Side-chain variants of a minibinder against a Bradyrhizobium protein

The starting design was a helical minibinder of 73 residues, modelled against a dinitrogenase iron-molybdenum cofactor biosynthesis domain-containing protein from Bradyrhizobium. All structures and binding outcomes described here were computed, and none was measured in an experiment.

Target sequence: MKIDSTTFGAITIDGTTYQHDVVVRLSGEVVKRKKKLSKKLYGTSHVLSKDEAKFLFEKGCDQVVIGSGQVGNVHLSPEAEAYFERKGCEVLLRPTPEAIRMFNRSHARRIGLFHVTC

Starting binder sequence: SFDEYMIDEVIKEMRAEGFRSPKLHRKYRRTVKKMNPSTRQEDLRYMDDLMKNDPRDFRETVRAIAEIIEAEQ

Co-folded model of the target and the binder:
Amino acid sequence: MKIDSTTFGAITIDGTTYQHDVVVRLSGEVVKRKKKLSKKLYGTSHVLSKDEAKFLFEKGCDQVVIGSGQVGNVHLSPEAEAYFERKGCEVLLRPTPEAIRMFNRSHARRIGLFHVTC
Amino acid sequence: SFDEYMIDEVIKEMRAEGFRSPKLHRKYRRTVKKMNPSTRQEDLRYMDDLMKNDPRDFRETVRAIAEIIEAEQ
Repeated sequence: MKIDSTTFGAITIDGTTYQHDVVVRLSGEVVKRKKKLSKKLYGTSHVLSKDEAKFLFEKGCDQVVIGSGQVGNVHLSPEAEAYFERKGCEVLLRPTPEAIRMFNRSHARRIGLFHVTC
Repeated sequence: SFDEYMIDEVIKEMRAEGFRSPKLHRKYRRTVKKMNPSTRQEDLRYMDDLMKNDPRDFRETVRAIAEIIEAEQ
């Protein structure tokens, strides 16, 4: 599976365009990001909560590739960082245009979270 | 409506930043309107918060958005 491109407000994966934030599972399945898990605790989806990190994580995951938005505003809460560290899962966080390139080049067992707006 | 108000305010700032192409402004409006409704609301509220509380970051963010959309054309 391949992340084809991103534009402001959208991301295209295997020829399908999504006009919202997405999660790419280890299997390659694309699902909608569960922003409420972070907004509930922090009032914003720009700070990734531990609960959202738990939703993202899958057993056997080596990397989480996070597209932090077109201008790079998303970051992990300390609790989310600690969660992935305890799971032995490397976090790669970059603005979404760069993050999709990193995701495509990676040979690791990786999941992806891609924020598509600011 | 709030959505139309904020779209207009972002376009106004694009013009102030030197991005005056009507084609660019129409593309921004179409793009925002195509977003999933919750995504659109979150993005526009974020822009409203910047406009009110951090005008420098608002200007820089609007410039970045305009550059991204311009590159897509």

The binder sat mostly against target loops. Its Tyr28, Thr31, Met35, Ile65 and Ile69 gathered around target Phe8, while its Tyr46, Thr61 and Ile65 met target Cys118. Among the polar contacts, binder Asn36 paired with the backbone of target Gln19, and binder Glu42 formed a salt bridge with target Lys35. Each variant was a single swap in the current lead, meaning the best design up to that point.

The swap p.Met35Asn was strongly disfavored by the calculation. From a binder loop, methionine had rested against target Phe8 and Thr117, whereas the asparagine variant could not be placed reliably. A short polar amide was probably a poor substitute for a long nonpolar chain beside an aromatic ring.

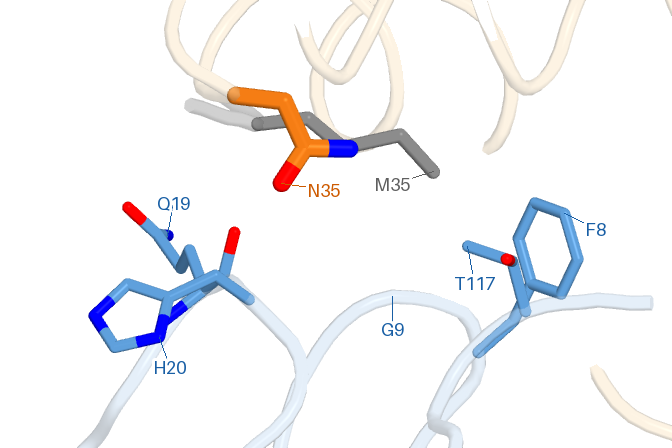
The p.Met35Asn variant laid onto the earlier pose, with the old side chain gray, the new one orange and target residues, including Phe8 and Thr117, blue. Only one of the repeated predictions is pictured each time, with dashes for its possible hydrogen bonds; a bond that most other predictions lack is treated as absent in the text.

At the same position, p.Met35Ala was predicted to diminish binding greatly. No dependable binding arrangement emerged. Alanine is nonpolar, but its methyl group presumably lacked the reach to cover target Phe8 and Thr117.

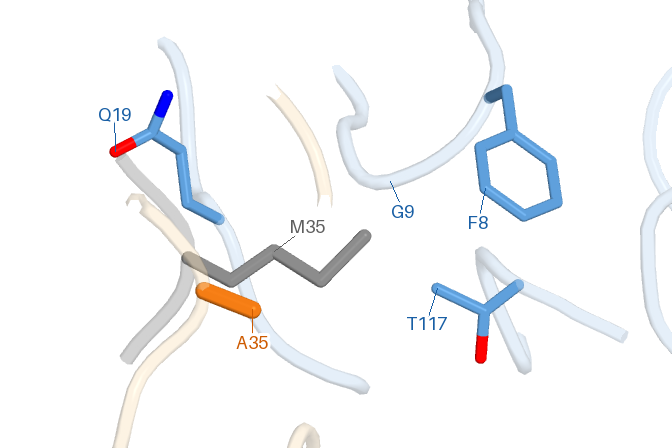
The p.Met35Ala swap beside target Phe8, Gly9 and Thr117.

For p.Met35Ser, the predicted effect was negative. The modelled complex was again uncertain, so contacts could not explain why serine cost less than alanine or asparagine. All three results suggested a need for methionine's nonpolar bulk, and Met35 was retained.

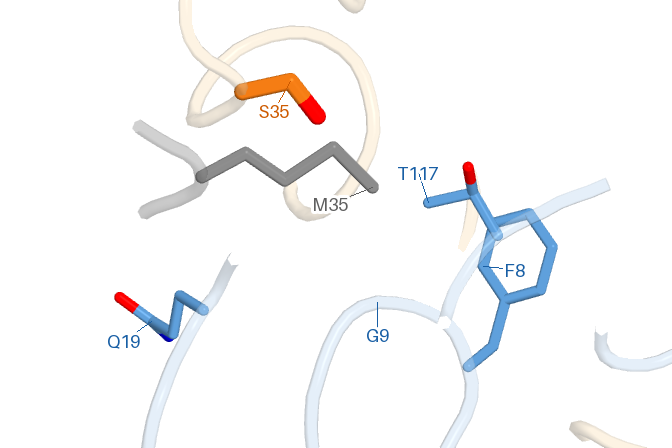
The p.Met35Ser swap with target Phe8, Gly9 and Thr117.

In binder helix 3, p.Glu42Phe was expected to reduce affinity sharply. Besides its salt bridge to target Lys35, glutamate had hydrogen-bonded to the side chain and backbone of target Ser45. A phenyl ring can supply none of these interactions, which may be why the variant had no trustworthy placement.

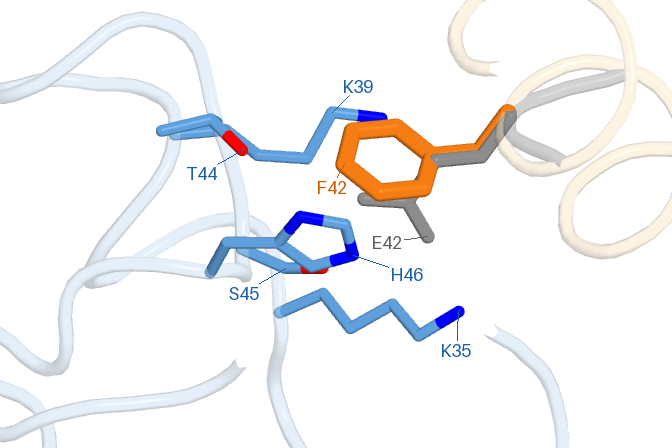
The p.Glu42Phe variant laid onto the earlier pose, near target Lys35, Lys39 and Ser45.

The calculation disfavored p.Glu42Thr, and left its position on the target unresolved. Threonine can form hydrogen bonds, but it is short and uncharged, so it probably could not replace a carboxylate next to target Lys35.

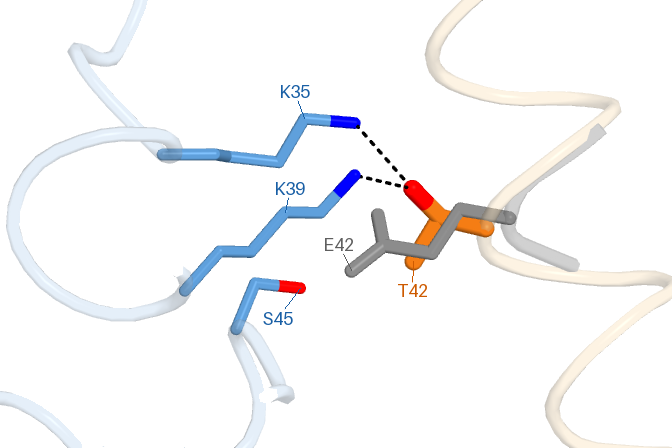
The p.Glu42Thr swap facing target Lys35, Lys39 and Ser45.

The swap p.Glu42Asp was predicted to boost binding, and this variant became the current lead. Aspartate kept the salt bridge to target Lys35 and added one to Lys39, holding the hydrogen bond to the Ser45 side chain while giving up the one to its backbone. Elsewhere, binder Thr39 gained a hydrogen bond to the backbone of target Gln19, and binder Met47 and Ala64 met target Cys118 and Val71, respectively. The same charge on a chain one methylene shorter may have let the helix settle more snugly.

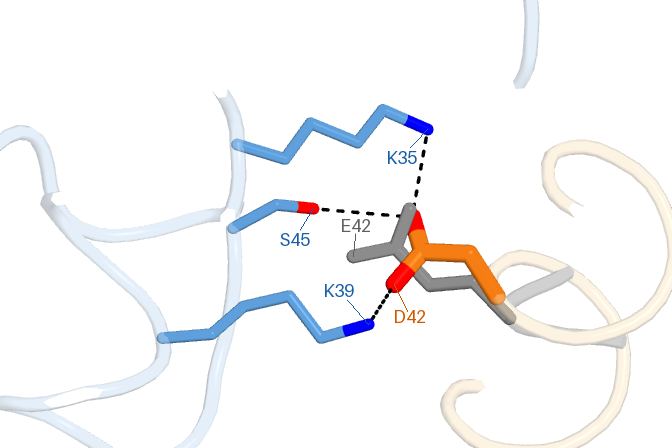
The p.Glu42Asp swap facing target Lys35, Lys39 and Ser45.

In binder helix 4, p.Glu72Gln had a negative predicted effect. Glutamine still lay against target Thr7 but lost glutamate's hydrogen bond to the backbone of target Phe8. A carboxylate is generally a stronger acceptor for a backbone NH than a neutral amide is, which could account for the difference. Binder Tyr28 regained contact with Phe8 without offsetting the loss, and Glu72 stayed.

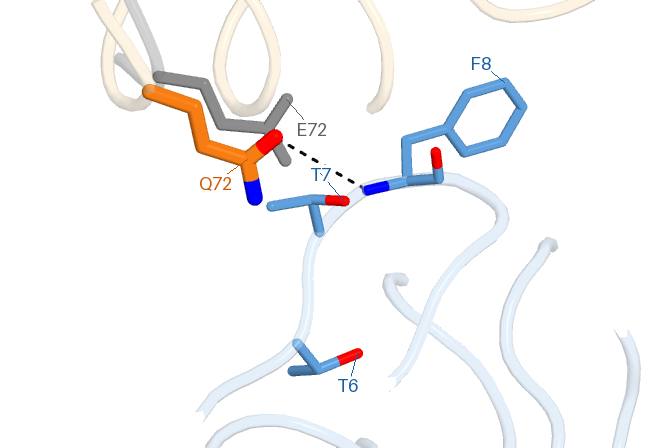
The p.Glu72Gln swap alongside target Thr6, Thr7 and Phe8.

With p.Lys34Gln, in binder helix 2, predicted binding was essentially unchanged. Lysine and glutamine each only grazed target Gln19, so there was apparently little to gain or lose. The current lead kept Lys34.

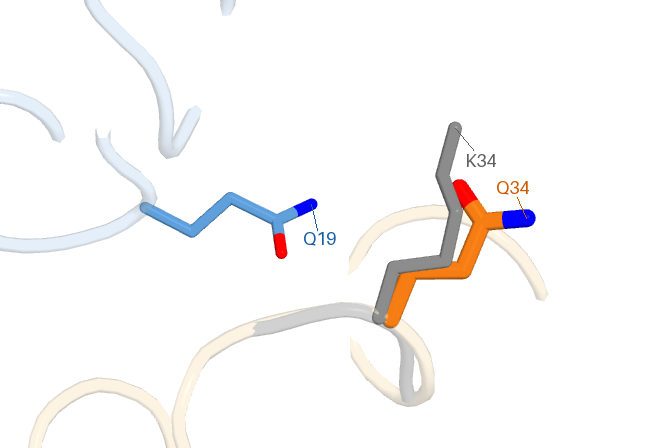
The p.Lys34Gln swap near target Gln19.

The loop swap p.Asn36Ser was expected to enhance affinity and was carried forward. Both residues made the same main-chain hydrogen bond with target Gln19, an interaction that requires no particular side chain, and binder Thr39 lost its bond to the Gln19 backbone. The contacts did not explain the improvement.

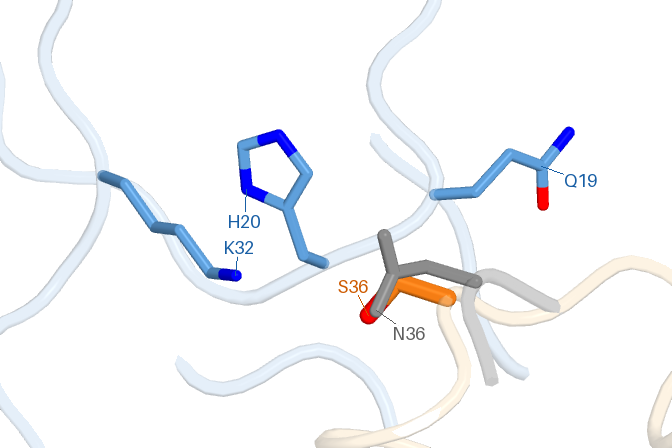
The p.Asn36Ser swap with target Gln19, His20 and Lys32.

The predicted effect of p.Asp42Leu was strongly negative, and no reliable complex was obtained. Leucine branches much as aspartate does but has no charge or hydrogen-bonding group in its side chain. Shape alone seemed insufficient to satisfy target Lys35, Lys39 and Ser45.

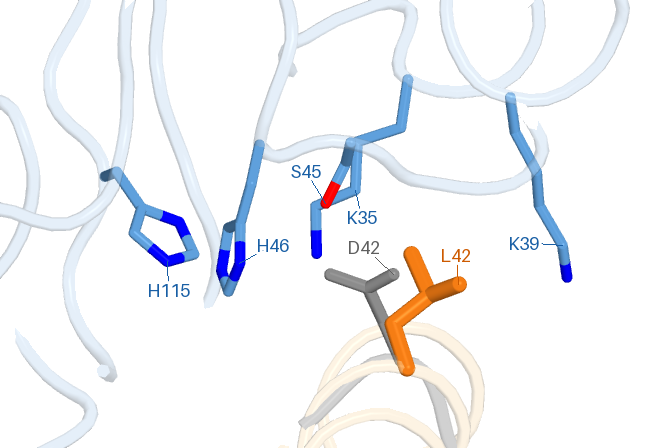
The p.Asp42Leu swap among target Lys35, Lys39 and Ser45.

Further along helix 3, p.Tyr46Asn was predicted to diminish binding substantially. Tyrosine had lain against target His46, Asn73 and Cys118 and hydrogen-bonded to Asn73. Asparagine still touched His46 and formed hydrogen bonds with target Thr44, Ser45 and His46, but no longer reached Asn73 or Cys118. At target Phe8, binder Ile69 lost contact as Tyr28 gained it. The new polar bonds apparently could not make up for the ring and its hydroxyl.

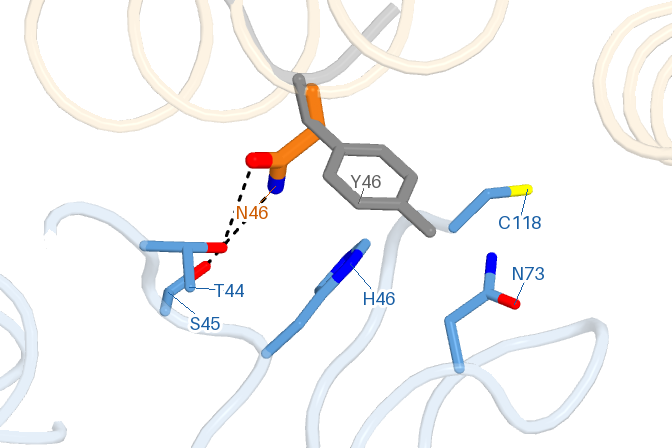
The p.Tyr46Asn swap with target Thr44, Ser45, His46, Asn73 and Cys118.

The variant p.Tyr46Phe was disfavored by the calculation. Its ring preserved the packing against target His46, Asn73 and Cys118, but the hydrogen bond to Asn73 disappeared. Binder Ala64 also parted from target Val71, while binder Tyr28 reached Phe8. Because the swap removed only the hydroxyl, it pointed to a contribution from that group beyond the packing of the ring.

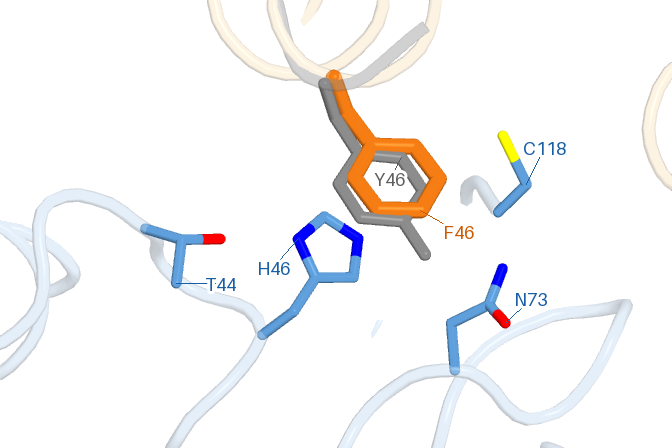
The p.Tyr46Phe swap beside target His46, Asn73 and Cys118.

For p.Arg45Glu, also in helix 3, the predicted effect was positive, and the swap joined the current lead. Arginine had made no lasting contact with the target, whereas glutamate formed a salt bridge with target Lys39. Reversing the charge plausibly replaced a mild repulsion with an attraction, giving that lysine an acidic partner in addition to binder Asp42.

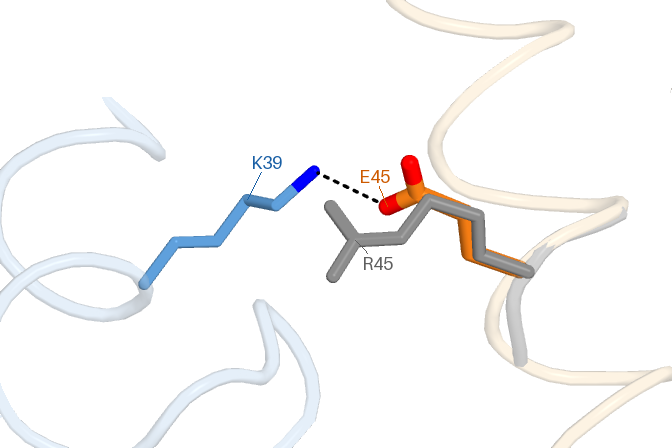
The p.Arg45Glu swap opposite target Lys39.

The swap p.Asp42His was expected to reduce affinity markedly. Histidine hydrogen-bonded to both the side chain and backbone of target Ser45, but the salt bridges to Lys35 and Lys39 were gone, as was the contact of binder Thr39 with target His20. This suggested that negative charge mattered more at this position than hydrogen bonding to the serine.

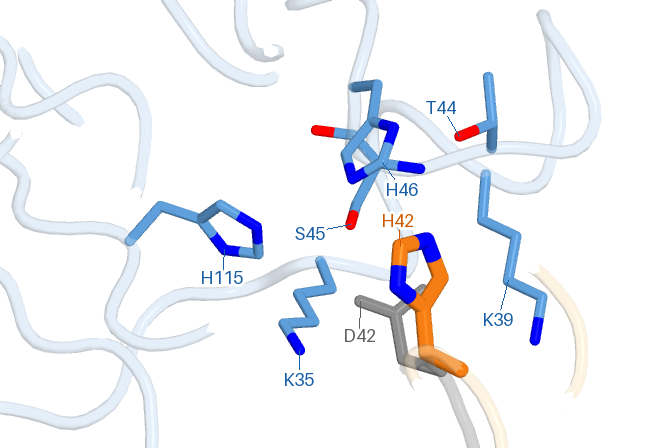
The p.Asp42His swap among target Lys35, Lys39 and Ser45.

The calculation favored p.Asp57Leu, in binder helix 4, and it was adopted into the current lead. Neither residue touched the target consistently, but binder Thr61, about one helical turn away, gained a hydrogen bond to target Asn73. Leucine suits a helix better than aspartate does and may have steadied this segment, although the contacts offered no direct explanation.

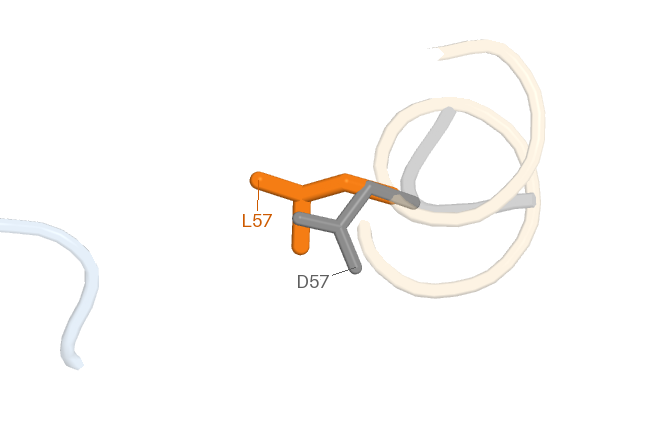
The p.Asp57Leu swap, with no target residue close enough to be drawn.

Repeated in the current lead, which now carried Glu45 and Leu57, p.Asp42Leu was heavily disfavored by the calculation. This time leucine was modelled against target Lys35 and Lys39, but without the salt bridges or the hydrogen bond to Ser45. Binder Asp43 gained a hydrogen bond to target Thr117. Neither that bond nor the nearby Glu45 appeared able to stand in for the missing carboxylate.

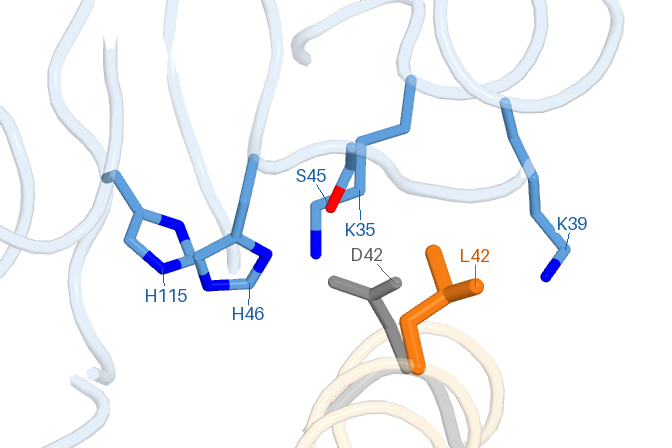
The p.Asp42Leu swap with target Lys35, Lys39, Ser45 and His46.

In this same background, p.Tyr46Phe was predicted to diminish binding severely. The ring lay against target His46, Asn73 and Cys118, but Asn73 lost its hydrogen bonds from both binder Tyr46 and Thr61. Binder Met35 also left target Gly9, while binder Tyr28 met Phe8. The penalty may have been larger than before because the hydroxyl now supported a small network around Asn73.

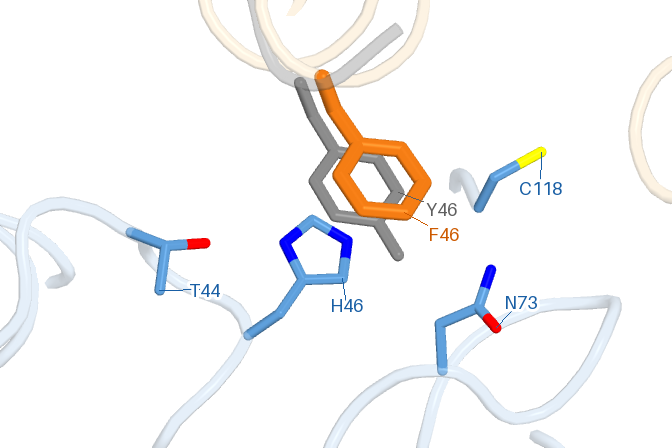
The p.Tyr46Phe swap with target Thr44, His46, Asn73 and Cys118.

A large negative effect was predicted for p.Tyr46Leu. Leucine maintained contact with target His46 and Cys118, yet the bonds from binder positions 46 and 61 to target Asn73 again vanished. Binder Ser38 lost its hydrogen bond to target Lys32 and binder Ala64 its contact with target Val71, although binder Tyr28 touched Phe8. Nonpolar packing alone again seemed inadequate, and Tyr46 remained.

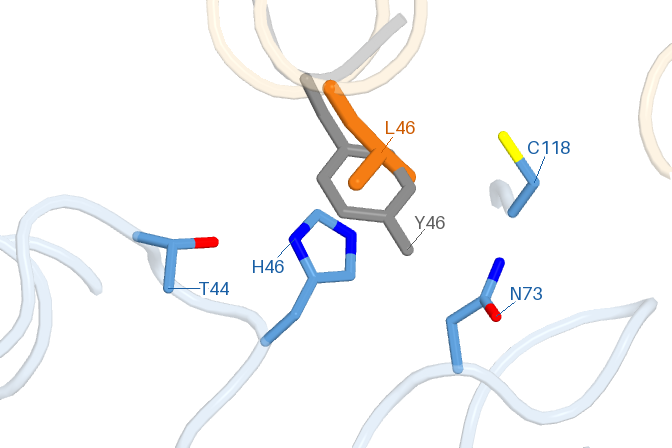
The p.Tyr46Leu swap beside target His46, Asn73 and Cys118.

The best design overall was p.Asn36Ser/p.Glu42Asp/p.Arg45Glu/p.Asp57Leu. It was predicted to bind far better than the starting design, and its interface was modelled with confidence.

Final binder sequence: SFDEYMIDEVIKEMRAEGFRSPKLHRKYRRTVKKMSPSTRQDDLEYMDDLMKNDPRLFRETVRAIAEIIEAEQ

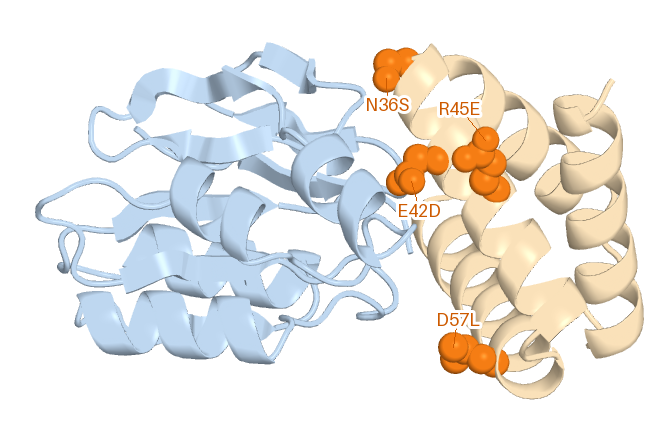
The whole final complex, with the target pale blue, the binder pale orange and the side chains of Ser36, Asp42, Glu45 and Leu57 as orange spheres.

Taken together, the predictions favored a binder that covered target Phe8 with nonpolar side chains, offered acids to target Lys35 and Lys39, and hydrogen-bonded to target Asn73. At Phe8, that meant a long nonpolar Met35, accompanied in the model by Thr31, Ile65 and Ile69, which were not varied, and a Glu72 carboxylate for the target backbone. At the lysines, it meant the short acid Asp42 supported by Glu45. At binder position 46, it meant tyrosine, with a ring for target His46 and Cys118 and a hydroxyl that joined Thr61 at Asn73. Binder Ser36 and Leu57 were also preferred, for less evident reasons. The calculations argued against small or polar residues at 35, non-acidic residues at 42, a neutral amide at 72, and loss of the tyrosine ring or hydroxyl at 46, even when the replacement made new contacts of its own.